Mutating a minibinder against a Salibacter HIRAN domain-containing protein

The surface this binder covers on its target, a HIRAN domain-containing protein from Salibacter, has three parts: a short, largely hydrophobic helix, a turn flanked by two phenylalanines, and a loop presenting tyrosine, leucine and proline. The binder is a helical miniprotein of 92 residues. Every structure and binding outcome here comes from computation rather than experiment.

Target sequence: MRQVKSTIQNWFRSEPVQQAIVFNGALCGIKRYDLPVIYHHLREGVDLTLRVEQNNSIAAYFKNFKIGYIPFSEHRTIKAMLERGFSVSCRVSRVVREKYLPTQSLEIQITA

Starting binder: MKLKKEDIKIVKEGWGIIFGNKPEKLVKFMKENKITSEELIELLVEGTDYEFKKKVEEFGDKDTLELYLSKKEYYNFYKYKFDLFEKYLKEQ

Mutations are always in the binder. Each variant is built on and compared with the baseline, meaning the best design so far.

Variant 1 combines W15F and L67W. Trp15, in the binder's first helix, rests on target Pro36. Binder Leu67 sits in a loop, nestles among target His41, Phe62, Lys63 and Phe65, and hydrogen bonds to His41 through its backbone. With this pair, the binder ends up binding worse in the prediction. No reliable structure emerges, so lost coverage of the proline and crowding around the loop are both possible causes.

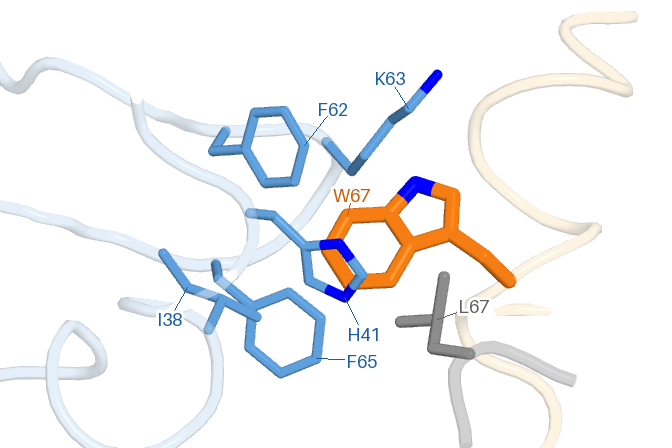
L67W beside target Ile38, His41, Phe62, Lys63 and Phe65, with the old side chain gray, the new one orange and target residues blue. Here and below, any dashes link polar atoms that lie close in one sampled model; the text follows the consensus of the predictions, so the two can differ.

Variant 2 is L67M alone, changing the leucine held between target His41 and the turn. It seems that this mutation is unfavorable to predicted binding. The methionine cannot be placed with confidence. It is similarly hydrophobic but longer and more flexible, so shape may matter here as well as greasiness.

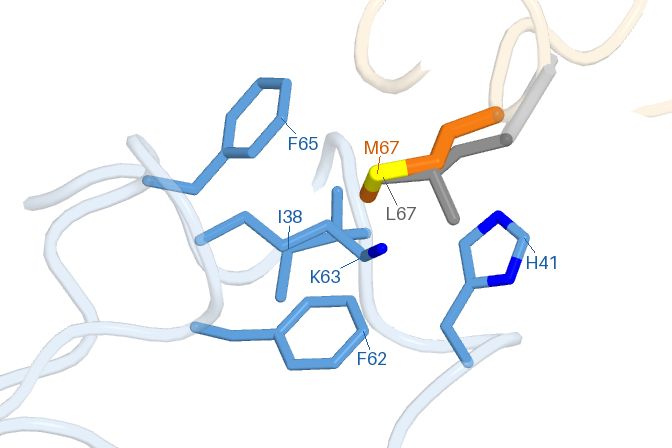
L67M with target Ile38, His41, Phe62, Lys63 and Phe65.

Variant 3 is F59M, in the binder's third helix, where the phenylalanine lies against target Asn64. The computed binding outlook is likely negative. The new geometry is uncertain, but a flat, rigid ring may cover the asparagine better than a flexible chain does.

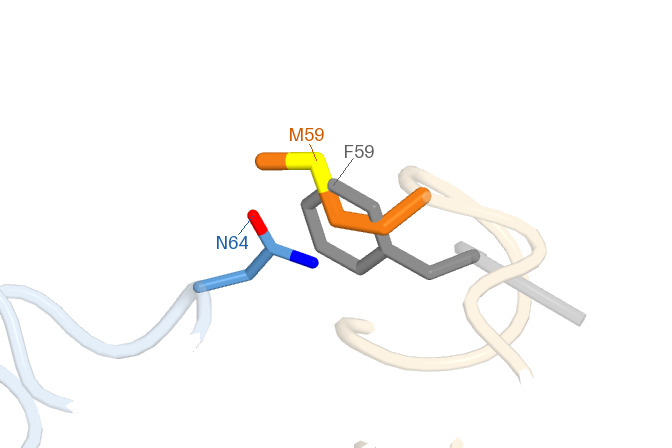
F59M next to target Asn64.

Variant 4, L67F, puts an aromatic ring where leucine touches target His41, Phe62, Lys63 and Phe65. Carrying it, the binder is expected to attach less firmly. There is no trustworthy model of the contacts. Although the neighbors are mostly aromatic, there may be too little room for another ring.

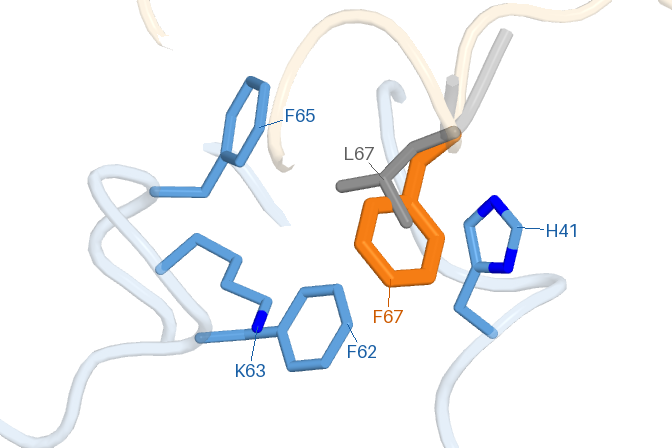
L67F among target His41, Phe62, Lys63 and Phe65.

Variant 5, L67S, offers the same cluster of target residues a small polar side chain. Relative to the baseline, it seems to disfavor complex formation in the calculation. The bound arrangement is again unresolved. Serine could in principle keep the backbone hydrogen bond, but probably gives up much of leucine's nonpolar contact.

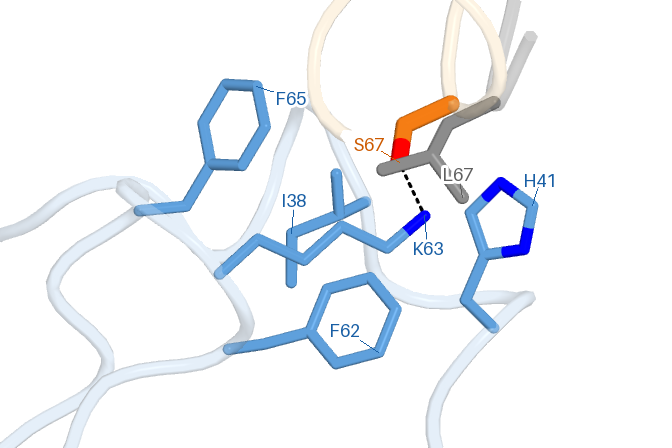
L67S with target Ile38, His41, Phe62, Lys63 and Phe65.

Variant 6 pairs F52H with F59W in the third helix. Binder Phe52 spans target Val37 and Phe65, while binder Phe59 covers target Asn64. As for this combination, predicted binding ends up worse. Neither ring can be located reliably. Histidine may be too polar for its hydrophobic neighbors, or tryptophan too bulky, and the pair cannot separate these possibilities.

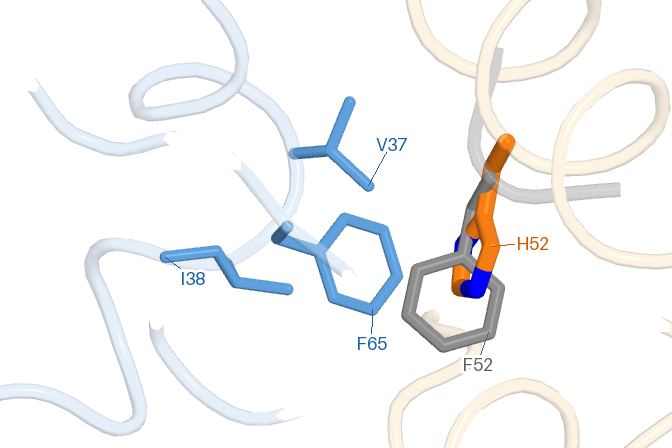
F52H near target Val37, Ile38 and Phe65.

Variant 7 is K22F, replacing a binder loop lysine that lies near another positive charge, target Lys31. The mutation seems inconsequential for predicted binding and is not kept. Removing a repulsion might be expected to help, and without a dependable structure the contacts cannot explain why it does not.

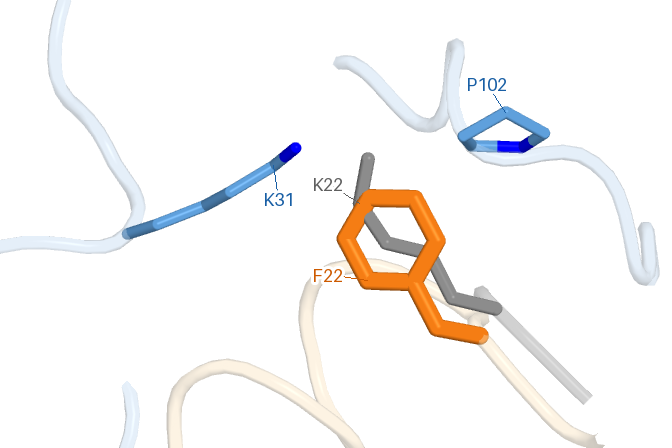
K22F near target Lys31 and Pro102.

Variant 8 is T48I, in the third helix, where threonine only grazes target Pro36 and Val37. The computed binding outlook is strongly positive, and T48I joins the baseline. Isoleucine itself still only grazes those residues. Elsewhere, binder Asn21 gains a hydrogen bond to the backbone of target Pro102, and binder Glu51 meets target Val37 while approaching the like-charged Asp34. A nonpolar side chain plausibly suits this hydrophobic helix and lets the binder settle differently, but its direct contacts do not explain so large a gain.

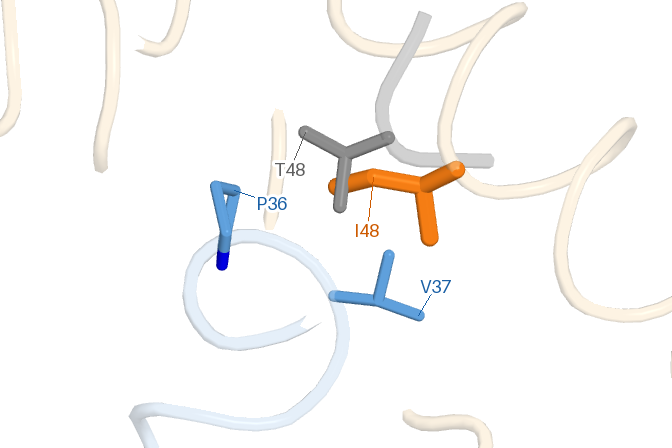
T48I beside target Pro36 and Val37.

Variant 9 is K55F. This third-helix lysine forms a salt bridge with target Asp34, hydrogen bonds to the backbone of target Asn64 and leans on target Phe65. Carrying phenylalanine, the binder is predicted to attach far less firmly. No clear bound structure results, but phenylalanine can make neither polar interaction, which is the likely cost.

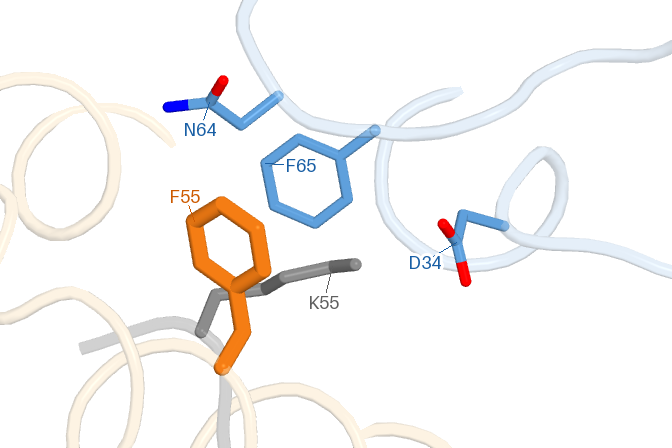
K55F with target Asp34, Asn64 and Phe65.

Variant 10 is N21F, at a loop asparagine that touches target Leu101 and Pro102 and hydrogen bonds to the latter's backbone. Relative to the baseline, it seems to leave modelled complex formation about the same, so asparagine stays. The ring touches only target Leu101, and binder Phe19 loses contact with target Leu35. Added hydrophobic surface may roughly offset these losses.

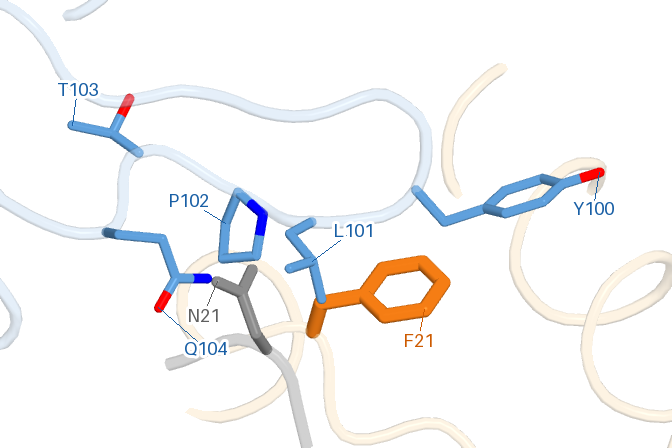
N21F alongside target Tyr100, Leu101, Pro102, Thr103 and Gln104.

Variant 11 combines L67V and L84G. The first leucine sits against target His41 and the turn, and the second, in the binder's fourth helix, touches target Tyr100. With both changed, the binder ends up binding better in the prediction, and both mutations are carried forward. Valine keeps all of leucine's partners and the backbone hydrogen bond, while glycine hardly reaches the tyrosine. The backbone of binder Lys62 now bonds to target Asn64, and binder Asp63 contacts target Lys63. Binder Asn21 leaves target Pro102 and bonds to target Glu98. Compact valine may let the loop seat more closely, or glycine may relieve crowding, but neither can be credited alone.

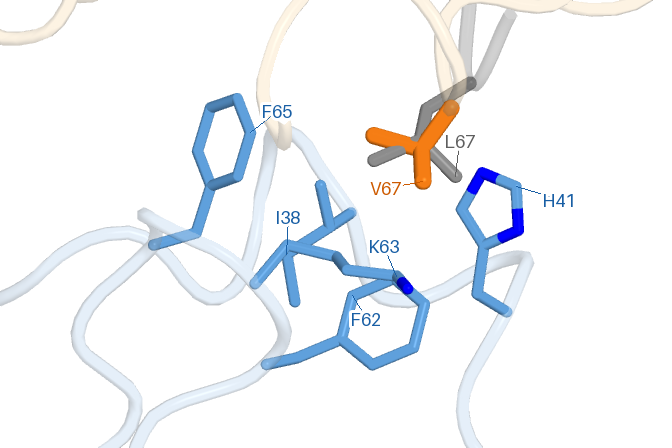
L67V with target Ile38, His41, Phe62, Lys63 and Phe65.

Variant 12 is K81V, in the fourth helix, where the lysine sits near the positive charge of target Arg97. It seems that this mutation is favorable to predicted binding, and it enters the baseline. Valine rests on target Pro102, binder Tyr78 gains a hydrogen bond to the backbone of target Pro36, and binder Tyr88 reaches target Leu101. The likely benefit is trading a repulsion for a nonpolar contact.

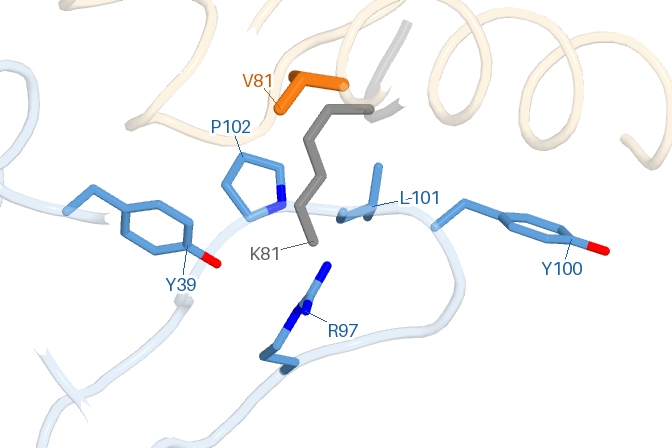
K81V with target Tyr39, Arg97, Tyr100, Leu101 and Pro102.

Variant 13 pairs F19Y with V67I. Binder Phe19, in the first helix, contacts target Leu35, Pro36, Tyr39 and Pro102, while binder Val67 sits between target His41 and the turn. The computed binding outlook is likely negative. Tyrosine loses the contact with target Leu35. Isoleucine keeps valine's partners, but binder Lys62 and Asp63 lose some of their hold on the target turn. The hydroxyl may suit its hydrophobic site poorly, or the larger isoleucine may displace the loop.

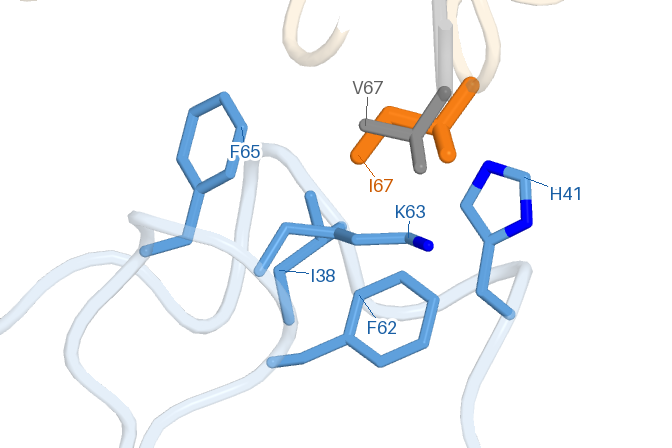
V67I with target Ile38, His41, Phe62, Lys63 and Phe65.

Variant 14 is E51S, at a third-helix glutamate that touches target Val37 and lies near the negative charge of target Asp34. Carrying serine, the binder is expected to attach about as firmly, so the baseline is unchanged. Serine keeps the valine contact and removes the charge pairing, which suggests that this repulsion costs little.

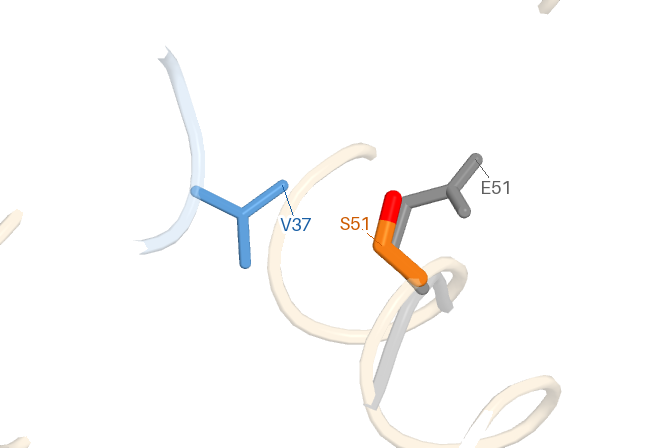
E51S next to target Val37.

Variant 15 combines G20Q and T64S. Binder Gly20, in the first helix, scarcely reaches target Lys31, while Thr64, in a binder loop, hydrogen bonds to target Asn64 and touches target Phe65. Relative to the baseline, the pair seems to disfavor modelled complex formation. Glutamine now contacts target Lys31 and binder Lys55 rests against target Asn64, but serine only brushes its partners, and binder Lys62 and Asp63 lose their backbone bonds to that asparagine. Threonine's methyl group may help shape the loop, though the glutamine could also be responsible.

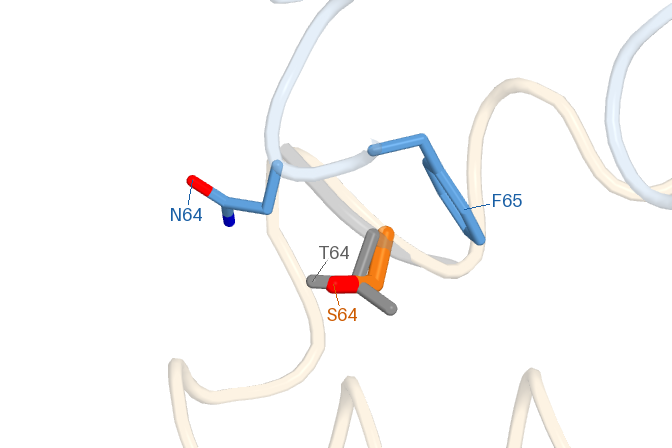
T64S beside target Asn64 and Phe65.

Variant 16 is K55R, keeping the charge of the lysine that links target Asp34, Asn64 and Phe65. As for this swap, predicted binding ends up worse. Arginine retains the salt bridge and the phenylalanine contact but loses the bond to the backbone of target Asn64. Binder Asp63 also loses a bond to that asparagine, and binder Tyr88 leaves target Leu101. Together with K55F, this suggests that the site needs lysine's geometry as well as its charge.

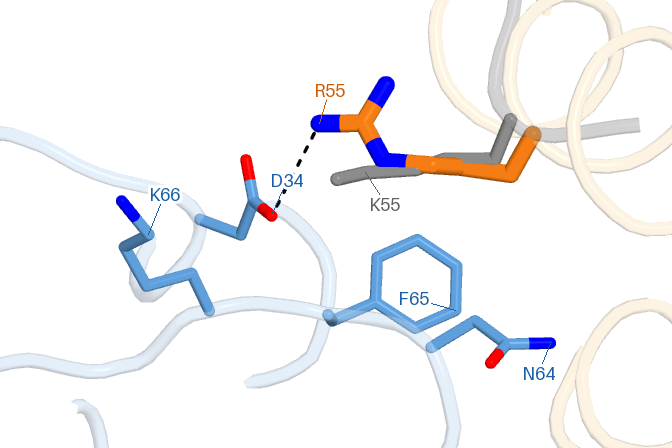
K55R with target Asp34, Asn64, Phe65 and Lys66.

Variant 17 is F19W, enlarging the ring that contacts target Leu35, Pro36, Tyr39 and Pro102. Placed in the baseline, it seems unfavorable to predicted binding. Tryptophan keeps those partners and adds target Thr103. However, binder Trp15 and Ile48 both lose target Val37, and binder Asn21 loses its hydrogen bond to target Gln104. The larger ring probably props the neighboring surfaces apart.

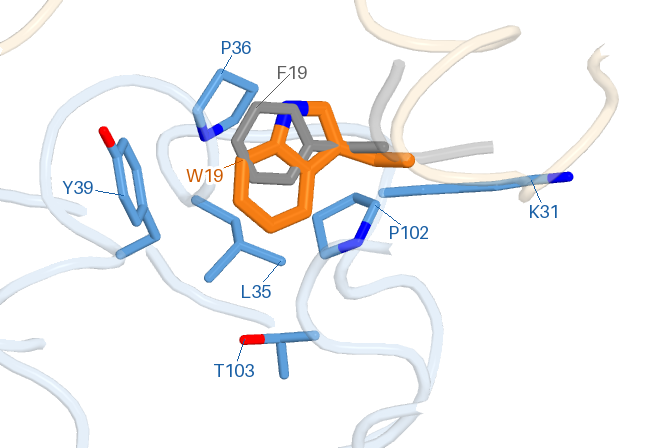
F19W with target Lys31, Leu35, Pro36, Tyr39, Pro102 and Thr103.

Variant 18 pairs I48M with E66R. In this baseline, binder Ile48 rests on target Val37, and Glu66, in a binder loop, forms a salt bridge with target Lys63. The computed binding outlook is strongly negative. Methionine still touches the valine, but arginine finds no stable partner. Hydrogen bonds from binder Asn21 to target Gln104 and from binder Lys62 to target Asn64 disappear, although binder Tyr74 and Phe77 gain contacts with target Val37 and Pro102, respectively. Charge reversal beside a lysine is a plausible cause, but methionine's share is unknown.

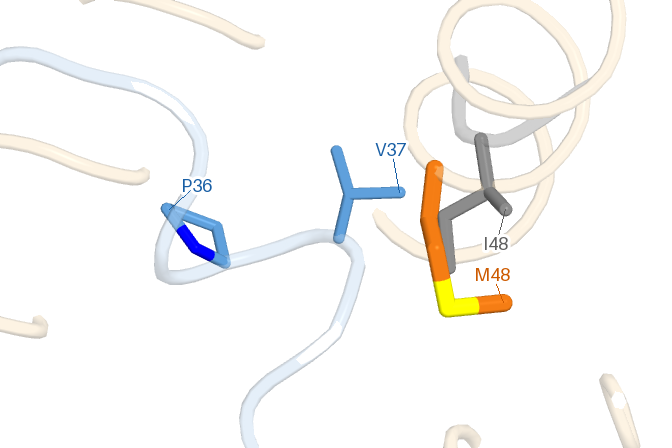
I48M beside target Pro36 and Val37.

The best design overall is variant 12, which carries T48I, L67V, K81V and L84G. It is predicted to bind far better than the start, and its interface is modelled with confidence.

Final binder: MKLKKEDIKIVKEGWGIIFGNKPEKLVKFMKENKITSEELIELLVEGIDYEFKKKVEEFGDKDTLEVYLSKKEYYNFYKYVFDGFEKYLKEQ

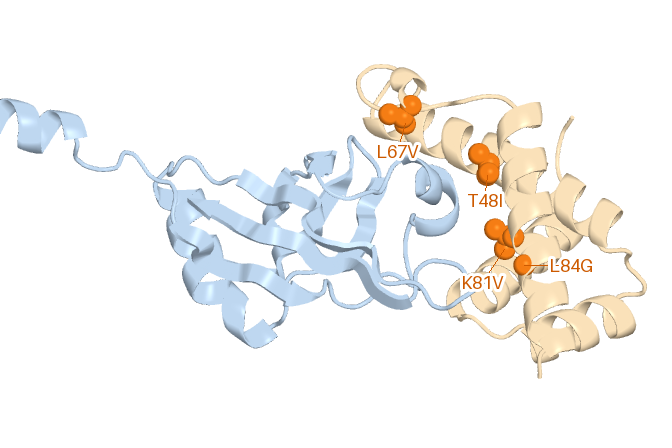
The whole final complex, with the target pale blue, the binder pale orange and the side chains that differ from the start as orange spheres.

So what does this target want? Over its short helix, the predictions favor hydrophobic side chains of fitting size: binder Trp15, Phe19, Ile48 and Phe52 around target Pro36 and Val37. Isoleucine in place of threonine at binder position 48 brings a large predicted gain, whereas tryptophan at 19 is disfavored despite touching more of the target.

At the target turn, the predictions favor lysine at binder position 55, phenylalanine at 59 and a compact, branched aliphatic residue at 67, where valine succeeds in combination with glycine at 84. They argue against phenylalanine or arginine at 55, methionine at 59, and methionine, phenylalanine or serine at 67. Preserving the binder loop's hydrogen bonds to target Asn64 also looks useful, as does keeping binder Thr64 and Glu66, though those two are changed only in paired mutations.

At the target loop, the predictions favor nonpolar valine over lysine at binder position 81, against target Pro102, with binder Phe85 and Tyr88 covering the nearby surface. Removing a like charge is not enough everywhere, since doing so at binder positions 22 and 51 leaves predicted binding about the same.